Scientist: A lone tryptophan sits among the mostly helical residues of this site on a STAS/SEC14 domain-containing protein from Hymenobacter. The binder is an antibody Fv, with heavy (HC) and light (LC) chains each numbered sequentially.

The target is: MPIALLSTSEVLDLYHDEENDWLYLDWKGALELANVQEDCQHILTYIGRLGTKKALNDNSHITKISWELVKWVADVYLPATARAGMACVAWVHSQALECRSDVELLLPVADSRPPLLSMFDDVAAAYAWLRSVRLPAAPARR

The starting Fv is: VH: QVQLVQSGAELKKPGSSVKVSCKASGYAIELYGTNWVKQAPGQGLEWIGRIFALLGLAHYNQDFKDKATLTVDKSTNTAYMELSSLRSEDTAVYYCARNEHRYLDDWGQGTLVTVSS VL: DIQMTQSPSTLSASVGDRVTITCKASENINNFLSWYQQKPGKAPKLLIYGASSLQTGVPSRFSGSGSGTDFTLTISSLQPDDFATYYCGQFNSRVVTFGQGTKVEVK

Predicted starting complex, target first:
Amino acid sequence: MPIALLSTSEVLDLYHDEENDWLYLDWKGALELANVQEDCQHILTYIGRLGTKKALNDNSHITKISWELVKWVADVYLPATARAGMACVAWVHSQALECRSDVELLLPVADSRPPLLSMFDDVAAAYAWLRSVRLPAAPARR
Amino acid sequence: QVQLVQSGAELKKPGSSVKVSCKASGYAIELYGTNWVKQAPGQGLEWIGRIFALLGLAHYNQDFKDKATLTVDKSTNTAYMELSSLRSEDTAVYYCARNEHRYLDDWGQGTLVTVSS
Amino acid sequence: DIQMTQSPSTLSASVGDRVTITCKASENINNFLSWYQQKPGKAPKLLIYGASSLQTGVPSRFSGSGSGTDFTLTISSLQPDDFATYYCGQFNSRVVTFGQGTKVEVK
Repeated sequence: MPIALLSTSEVLDLYHDEENDWLYLDWKGALELANVQEDCQHILTYIGRLGTKKALNDNSHITKISWELVKWVADVYLPATARAGMACVAWVHSQALECRSDVELLLPVADSRPPLLSMFDDVAAAYAWLRSVRLPAAPARR
Repeated sequence: QVQLVQSGAELKKPGSSVKVSCKASGYAIELYGTNWVKQAPGQGLEWIGRIFALLGLAHYNQDFKDKATLTVDKSTNTAYMELSSLRSEDTAVYYCARNEHRYLDDWGQGTLVTVSS
Repeated sequence: DIQMTQSPSTLSASVGDRVTITCKASENINNFLSWYQQKPGKAPKLLIYGASSLQTGVPSRFSGSGSGTDFTLTISSLQPDDFATYYCGQFNSRVVTFGQGTKVEVK
């Protein structure tokens, strides 16, 4: 299974799953807004450069996350991923209950807007679902 | 082919402002960081700041927070740096440079700004 | 801010020489150090990123090493095209800083 490491930081290991043609995001530790924003810039660059339309967002190793960060992800980052070409995200929850609760509260919403987001308790379920998703005809880039 | 083309040299009087452009080709400018670097005559490189337009993020060297303003016009694929309240010490070549990750991988040709009375 | 100190400031060398330039960071920057080459009247050009990764199109005589605070750029056999000024730059935080530069000139 060819998974290529694209970049690494204190809080993120970013991979391209070449067989499935998606990004795998392995977040870890206690996340702070500034560190996450920096890695998000690189993720957006890779989405645009690689043209990948799917991502597996693995939060299972996150130990702490703030309300401010989750709100920024919901309001700013996720819409930006769609503008960069992301169609579909499988989101694996943190095992930390506080982190999980904030994500569920802030992302509860009407799912008609890209990217299509689905949430899972473990990577295996997320992986299986993400492989199964049939994407509609690719929207024209703007 | 990745390319950054900057606007031409400027001759300015003290107290005025200047807006330098940096037009990107071969990539969508809002998906990369665009950095600005100052090089005074005979001197080294000094980072001014960076903008990542898709996320609305701009970061500045503390020394330039009241001097430089960075913007991006995605419809023309062009980044801009405006320098205000020009003084003689602002005389320099100014470069734009993009970052793919934590390094400046492509640079514009530079814009000479000369401030003299 | 993280300060970057290069040595030497100026280096006289002949074609064929092995050239070594060092760069020291005032605090740990992991491997987020790059090396740039600049010739008079031209923009800087990226040579090495991530302390040791060679940028596409850069000759293999250039190599980088180090991590943490101490970094080295090596030119294994200096060529006429290599007479230039070299800068290290760190990008460990949202602020970028450069060394003061090392001019490599003809002996």

How do they meet?

Colleague: Every structure here is modelled, and every verdict on binding is a prediction from that model, not a measurement. The tryptophan, W72, joins target L44 and Y77 around HC L55. HC R50 forms a salt bridge with target E38, as HC E100 does with target R49. Residues without HC or LC belong to the target.

Scientist: What does HC F52L, in CDR-H2, do?

Colleague: Predicted binding is improved, and this design becomes the parent. Phenylalanine rests against Q41 and L44, while leucine touches only Q41. Elsewhere, HC E100 gains a backbone hydrogen bond with H42, and LC N30 a hydrogen bond to E10, so the smaller side chain may let the Fv settle differently.

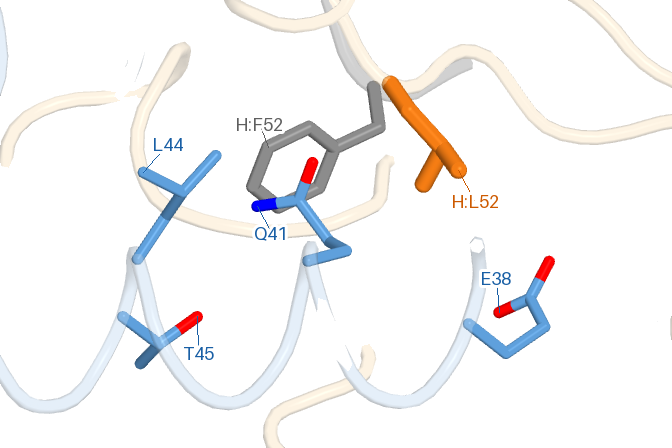
HC F52L near E38, Q41, L44 and T45, with the old side chain gray, the new one orange and target residues blue. In every panel, a dashed line is a polar contact in that particular model; some don't hold up in repeat predictions, and the text doesn't count them.

Scientist: And LC V95P, in CDR-L3?

Colleague: Predicted binding is essentially unchanged, so the parent stays. Neither residue makes lasting contact with the target. A new salt bridge from LC R94 to E38 may offset losses elsewhere, including the bridge from HC R102 to D39.

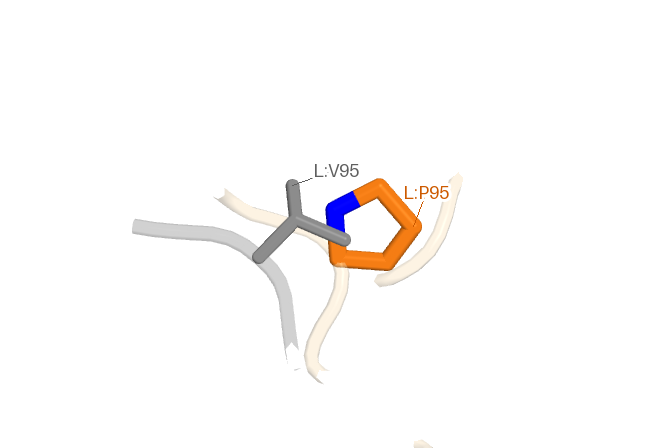
LC V95P, with no target residue near enough to draw.

Scientist: How about HC L31I, in CDR-H1?

Colleague: That swap reduces predicted binding and is dropped. The backbone hydrogen bonds to Q41 and T45 survive, but the side chain shifts from A84 to G48, and HC L54 loses touch with R83. Branching closer to the backbone may fit less comfortably against this helix.

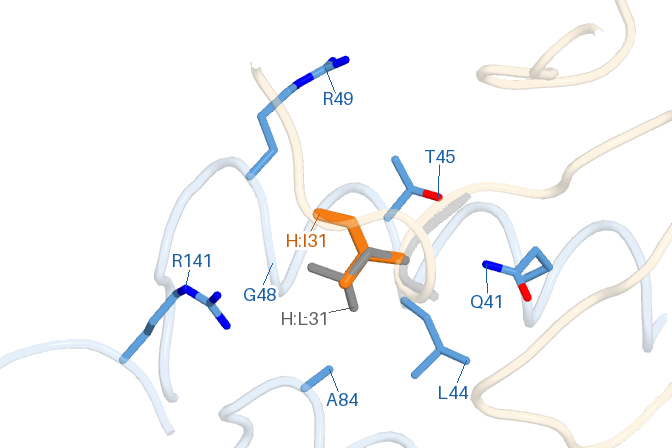
HC L31I with nearby target residues, including Q41, T45, G48 and A84.

Scientist: What if HC L52F and HC A58T, in CDR-H2, come with LC N92F, in CDR-L3?

Colleague: Predicted binding is greatly reduced, and the parent stands. The restored phenylalanine still meets Q41, HC position 58 stays off the target, and LC position 92 gives up a glancing contact with E10. The pose shifts, breaking the hydrogen bonds from HC E100 to H42 and LC N30 to E10. No single swap can be assigned the whole loss.

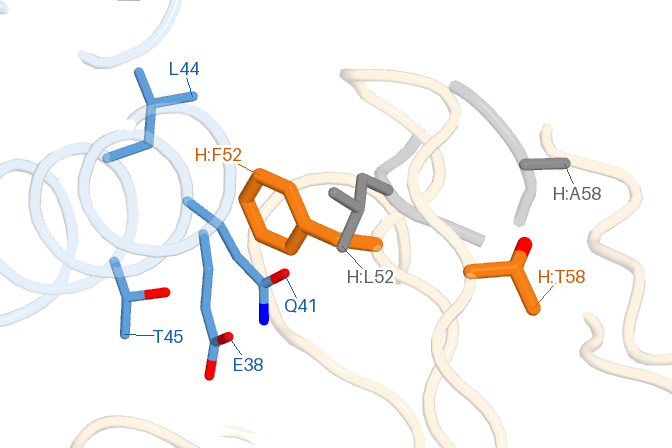
HC L52F and HC A58T, shown with target E38, Q41, L44 and T45.

Scientist: What about HC L104F, in CDR-H3, with LC N30K and LC F32Y, in CDR-L1?

Colleague: Together they improve predicted binding, and all three carry forward. Where asparagine hydrogen-bonds to E10, the longer, positive lysine lies against it and forms a salt bridge. LC F32 leans on S9, whereas tyrosine, with its added hydroxyl, hydrogen-bonds to the backbone of E10. HC position 104 has no stable target contact either way, though nearby HC H101 gains a hydrogen bond to D39. A better polar match to the E10 loop is plausible, but the swaps' contributions can't be separated.

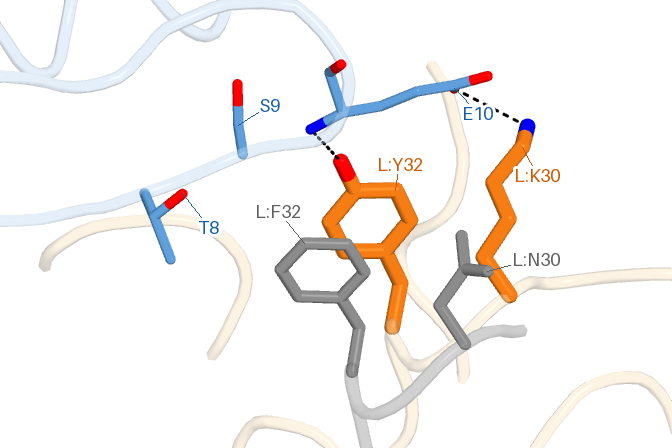
LC F32Y and LC N30K beside target T8, S9 and E10.

Scientist: How does a design fare with HC Y27D, in CDR-H1, plus HC L52V and LC Y32D?

Colleague: Predicted binding is sharply reduced, so none is kept. No reliable pose emerges, leaving the new contacts unknown. In the parent, HC Y27 is off the target, HC L52 touches Q41 and LC Y32 bonds to E10. Aspartate might be repelled by that glutamate, but any of the swaps could contribute.

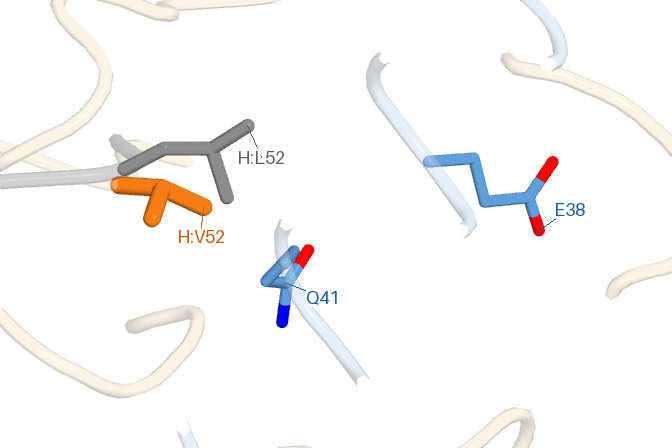
HC L52V with target E38 and Q41.

Scientist: And HC R50N alone, in CDR-H2?

Colleague: It greatly reduces predicted binding, and arginine stays. The variant can't be placed on the target with confidence. Asparagine is short and neutral, so it cannot replace the salt bridge to E38, which suggests that this pairing anchors the interface.

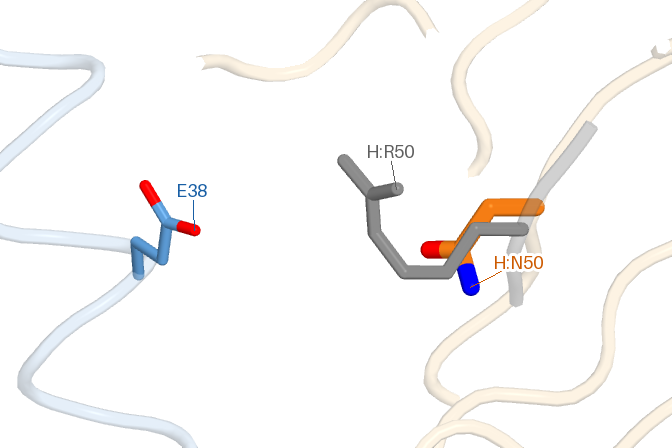
HC R50N next to target E38.

Scientist: What happens with HC L52Y?

Colleague: Predicted binding is improved, making this the new parent. Tyrosine keeps leucine's contact with Q41 while also lying against E38 and hydrogen-bonding to it. HC R102 trades its D39 salt bridge for contact with E38. Since phenylalanine fares worse than leucine in an earlier parent, the hydroxyl probably matters more than the ring alone.

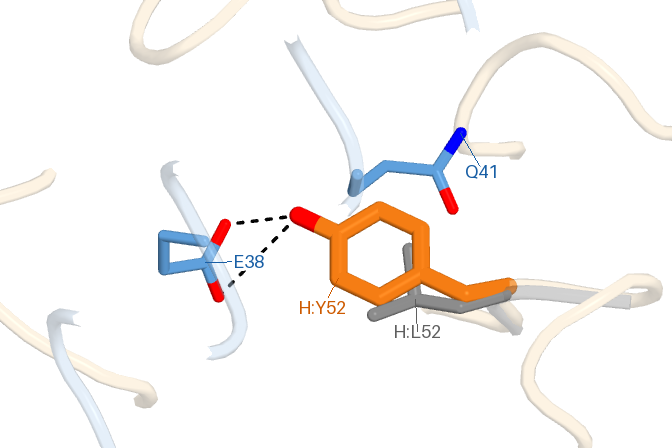
HC L52Y beside target E38 and Q41.

Scientist: What about HC E100L, in CDR-H3?

Colleague: It leaves predicted binding about the same, and the parent keeps glutamate. The salt bridge to R49 disappears, but leucine nestles against H42 and HC Y32 comes up against R49. That packing may compensate, and salt bridges exposed to water often contribute little.

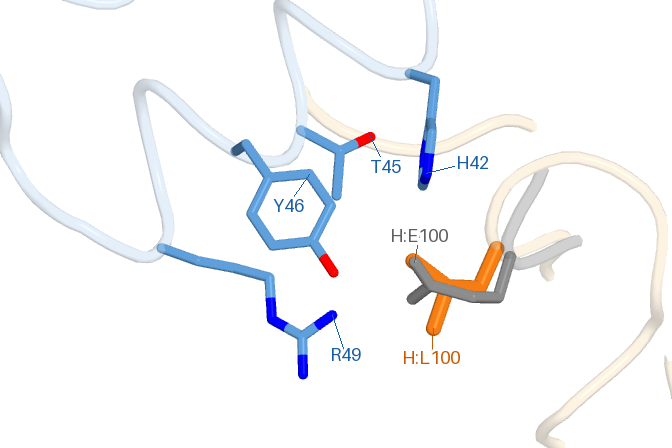
HC E100L among target H42, T45, Y46 and R49.

Scientist: Suppose HC Y52W and HC L57I, in CDR-H2, join LC R94K, in CDR-L3?

Colleague: Predicted binding is much reduced, and the design is set aside without a trustworthy pose. In the parent, HC Y52 bonds to E38, HC L57 touches Q37, and LC R94 reaches A34 and Q37. Tryptophan is bulkier and lacks the hydroxyl, which could matter, but its effect isn't isolated.

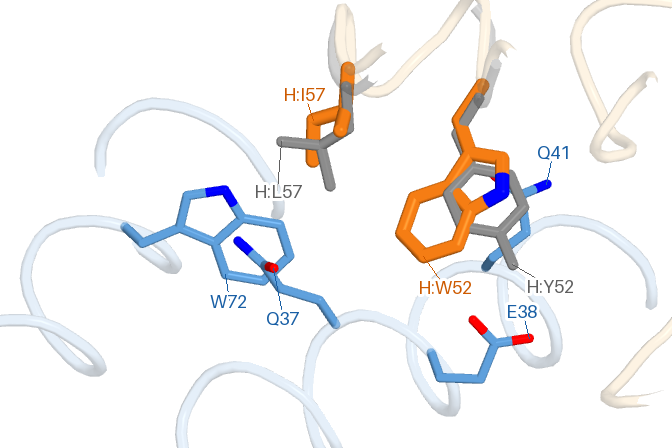
HC Y52W and HC L57I with target Q37, E38, Q41 and W72.

Scientist: How does HC L31E fare?

Colleague: Here predicted binding is greatly reduced, so leucine remains. Leucine sits against G48 while its backbone bonds to Q41 and T45; the glutamate variant has no dependable pose. Burying a charge so close to the helix is probably costly. Taken with isoleucine's result, this suggests that both shape and nonpolar character count.

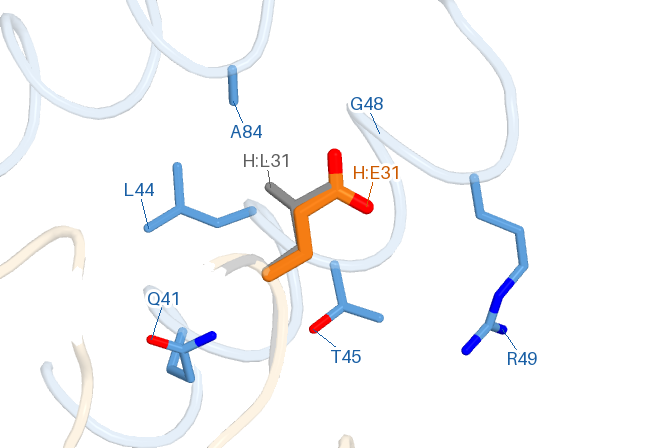
HC L31E laid onto the parent's pose, near target Q41, T45, G48 and A84.

Scientist: And LC S93R, in CDR-L3?

Colleague: Predicted binding hardly moves, and the swap isn't kept. Serine only grazes A34, N35 and E38, and arginine just brushes A34 and E38, forming no salt bridge despite its charge. HC L54 loses contact with L44 and R83 at no evident cost.

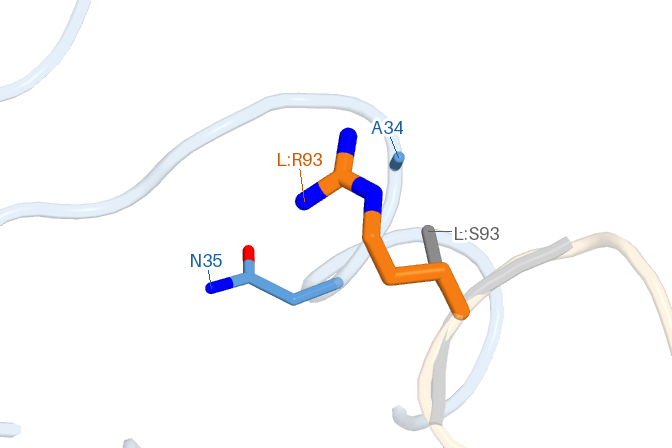
LC S93R near target A34 and N35.

Scientist: What does LC R94A do next door?

Colleague: The design is about unchanged in predicted binding, so the parent holds. Arginine rests on A34 and hydrogen-bonds to Q37, while alanine keeps neither contact. Those interactions look dispensable, perhaps because immobilizing a flexible arginine costs about what they return.

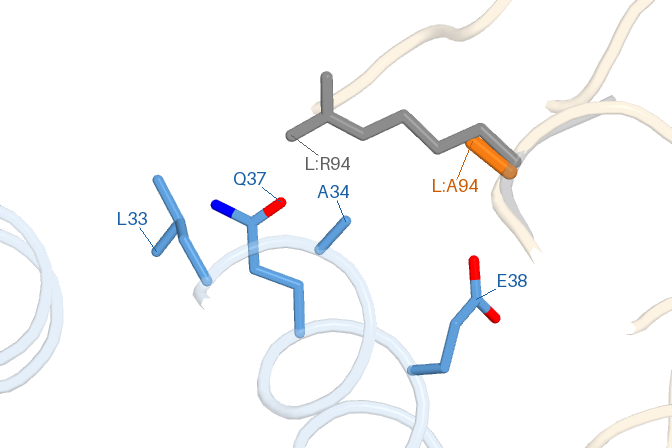
LC R94A with target L33, A34, Q37 and E38.

Scientist: And LC S93T?

Colleague: Predicted binding stays level, and serine is retained. Threonine loses serine's faint contacts with A34, N35 and E38. As with arginine, the position seems too peripheral to matter much.

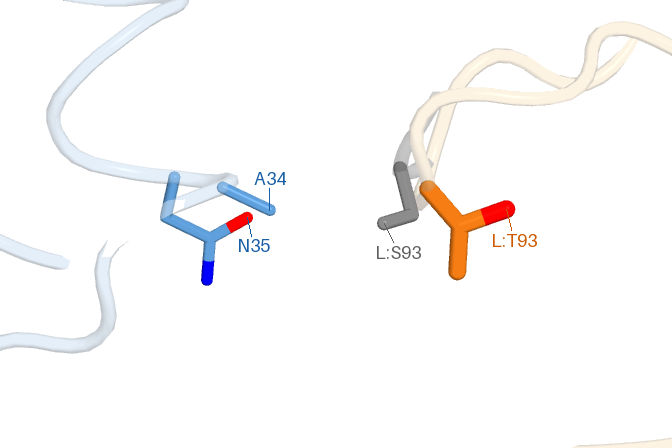
LC S93T beside target A34 and N35.

Scientist: Which design is best overall?

Colleague: The one carrying HC F52Y, HC L104F, LC N30K and LC F32Y relative to the start. Its predicted binding is greatly improved over the starting Fv, and its interface is modelled with confidence.

Its sequence is: VH: QVQLVQSGAELKKPGSSVKVSCKASGYAIELYGTNWVKQAPGQGLEWIGRIYALLGLAHYNQDFKDKATLTVDKSTNTAYMELSSLRSEDTAVYYCARNEHRYFDDWGQGTLVTVSS VL: DIQMTQSPSTLSASVGDRVTITCKASENIKNYLSWYQQKPGKAPKLLIYGASSLQTGVPSRFSGSGSGTDFTLTISSLQPDDFATYYCGQFNSRVVTFGQGTKVEVK

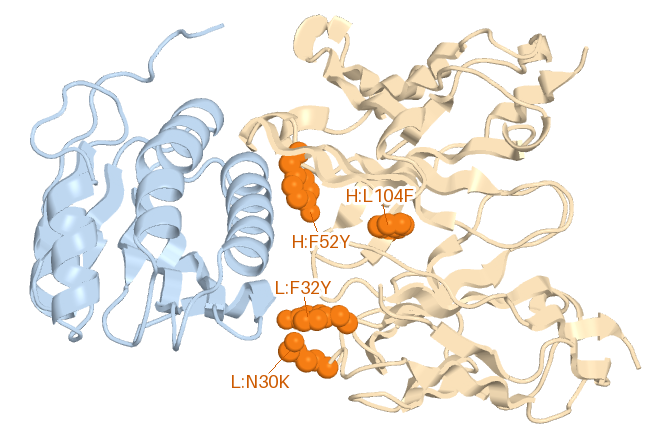
The final complex, with the target pale blue, the binder pale orange and side chains that differ from the start as orange spheres.

Scientist: So what does this target want from a binder?

Colleague: The predictions favor surrounding E38 with a long, positive side chain at HC position 50 and a hydrogen-bonding tyrosine at HC position 52. They favor leucine at HC position 31, against the helix bearing T45 and G48. Lysine at LC position 30 and tyrosine at LC position 32 appear to suit E10, though they are supported only as a package with HC F104. Nonpolar HC L54 and HC L55 cover the patch around L44 and W72, but no swap tests them.

The swaps tried singly at HC position 100 and LC positions 93 to 95 make little difference. The predictions argue against removing the arginine that pairs with E38, putting isoleucine or an acid at HC position 31 and, less certainly, placing an acid beside E10.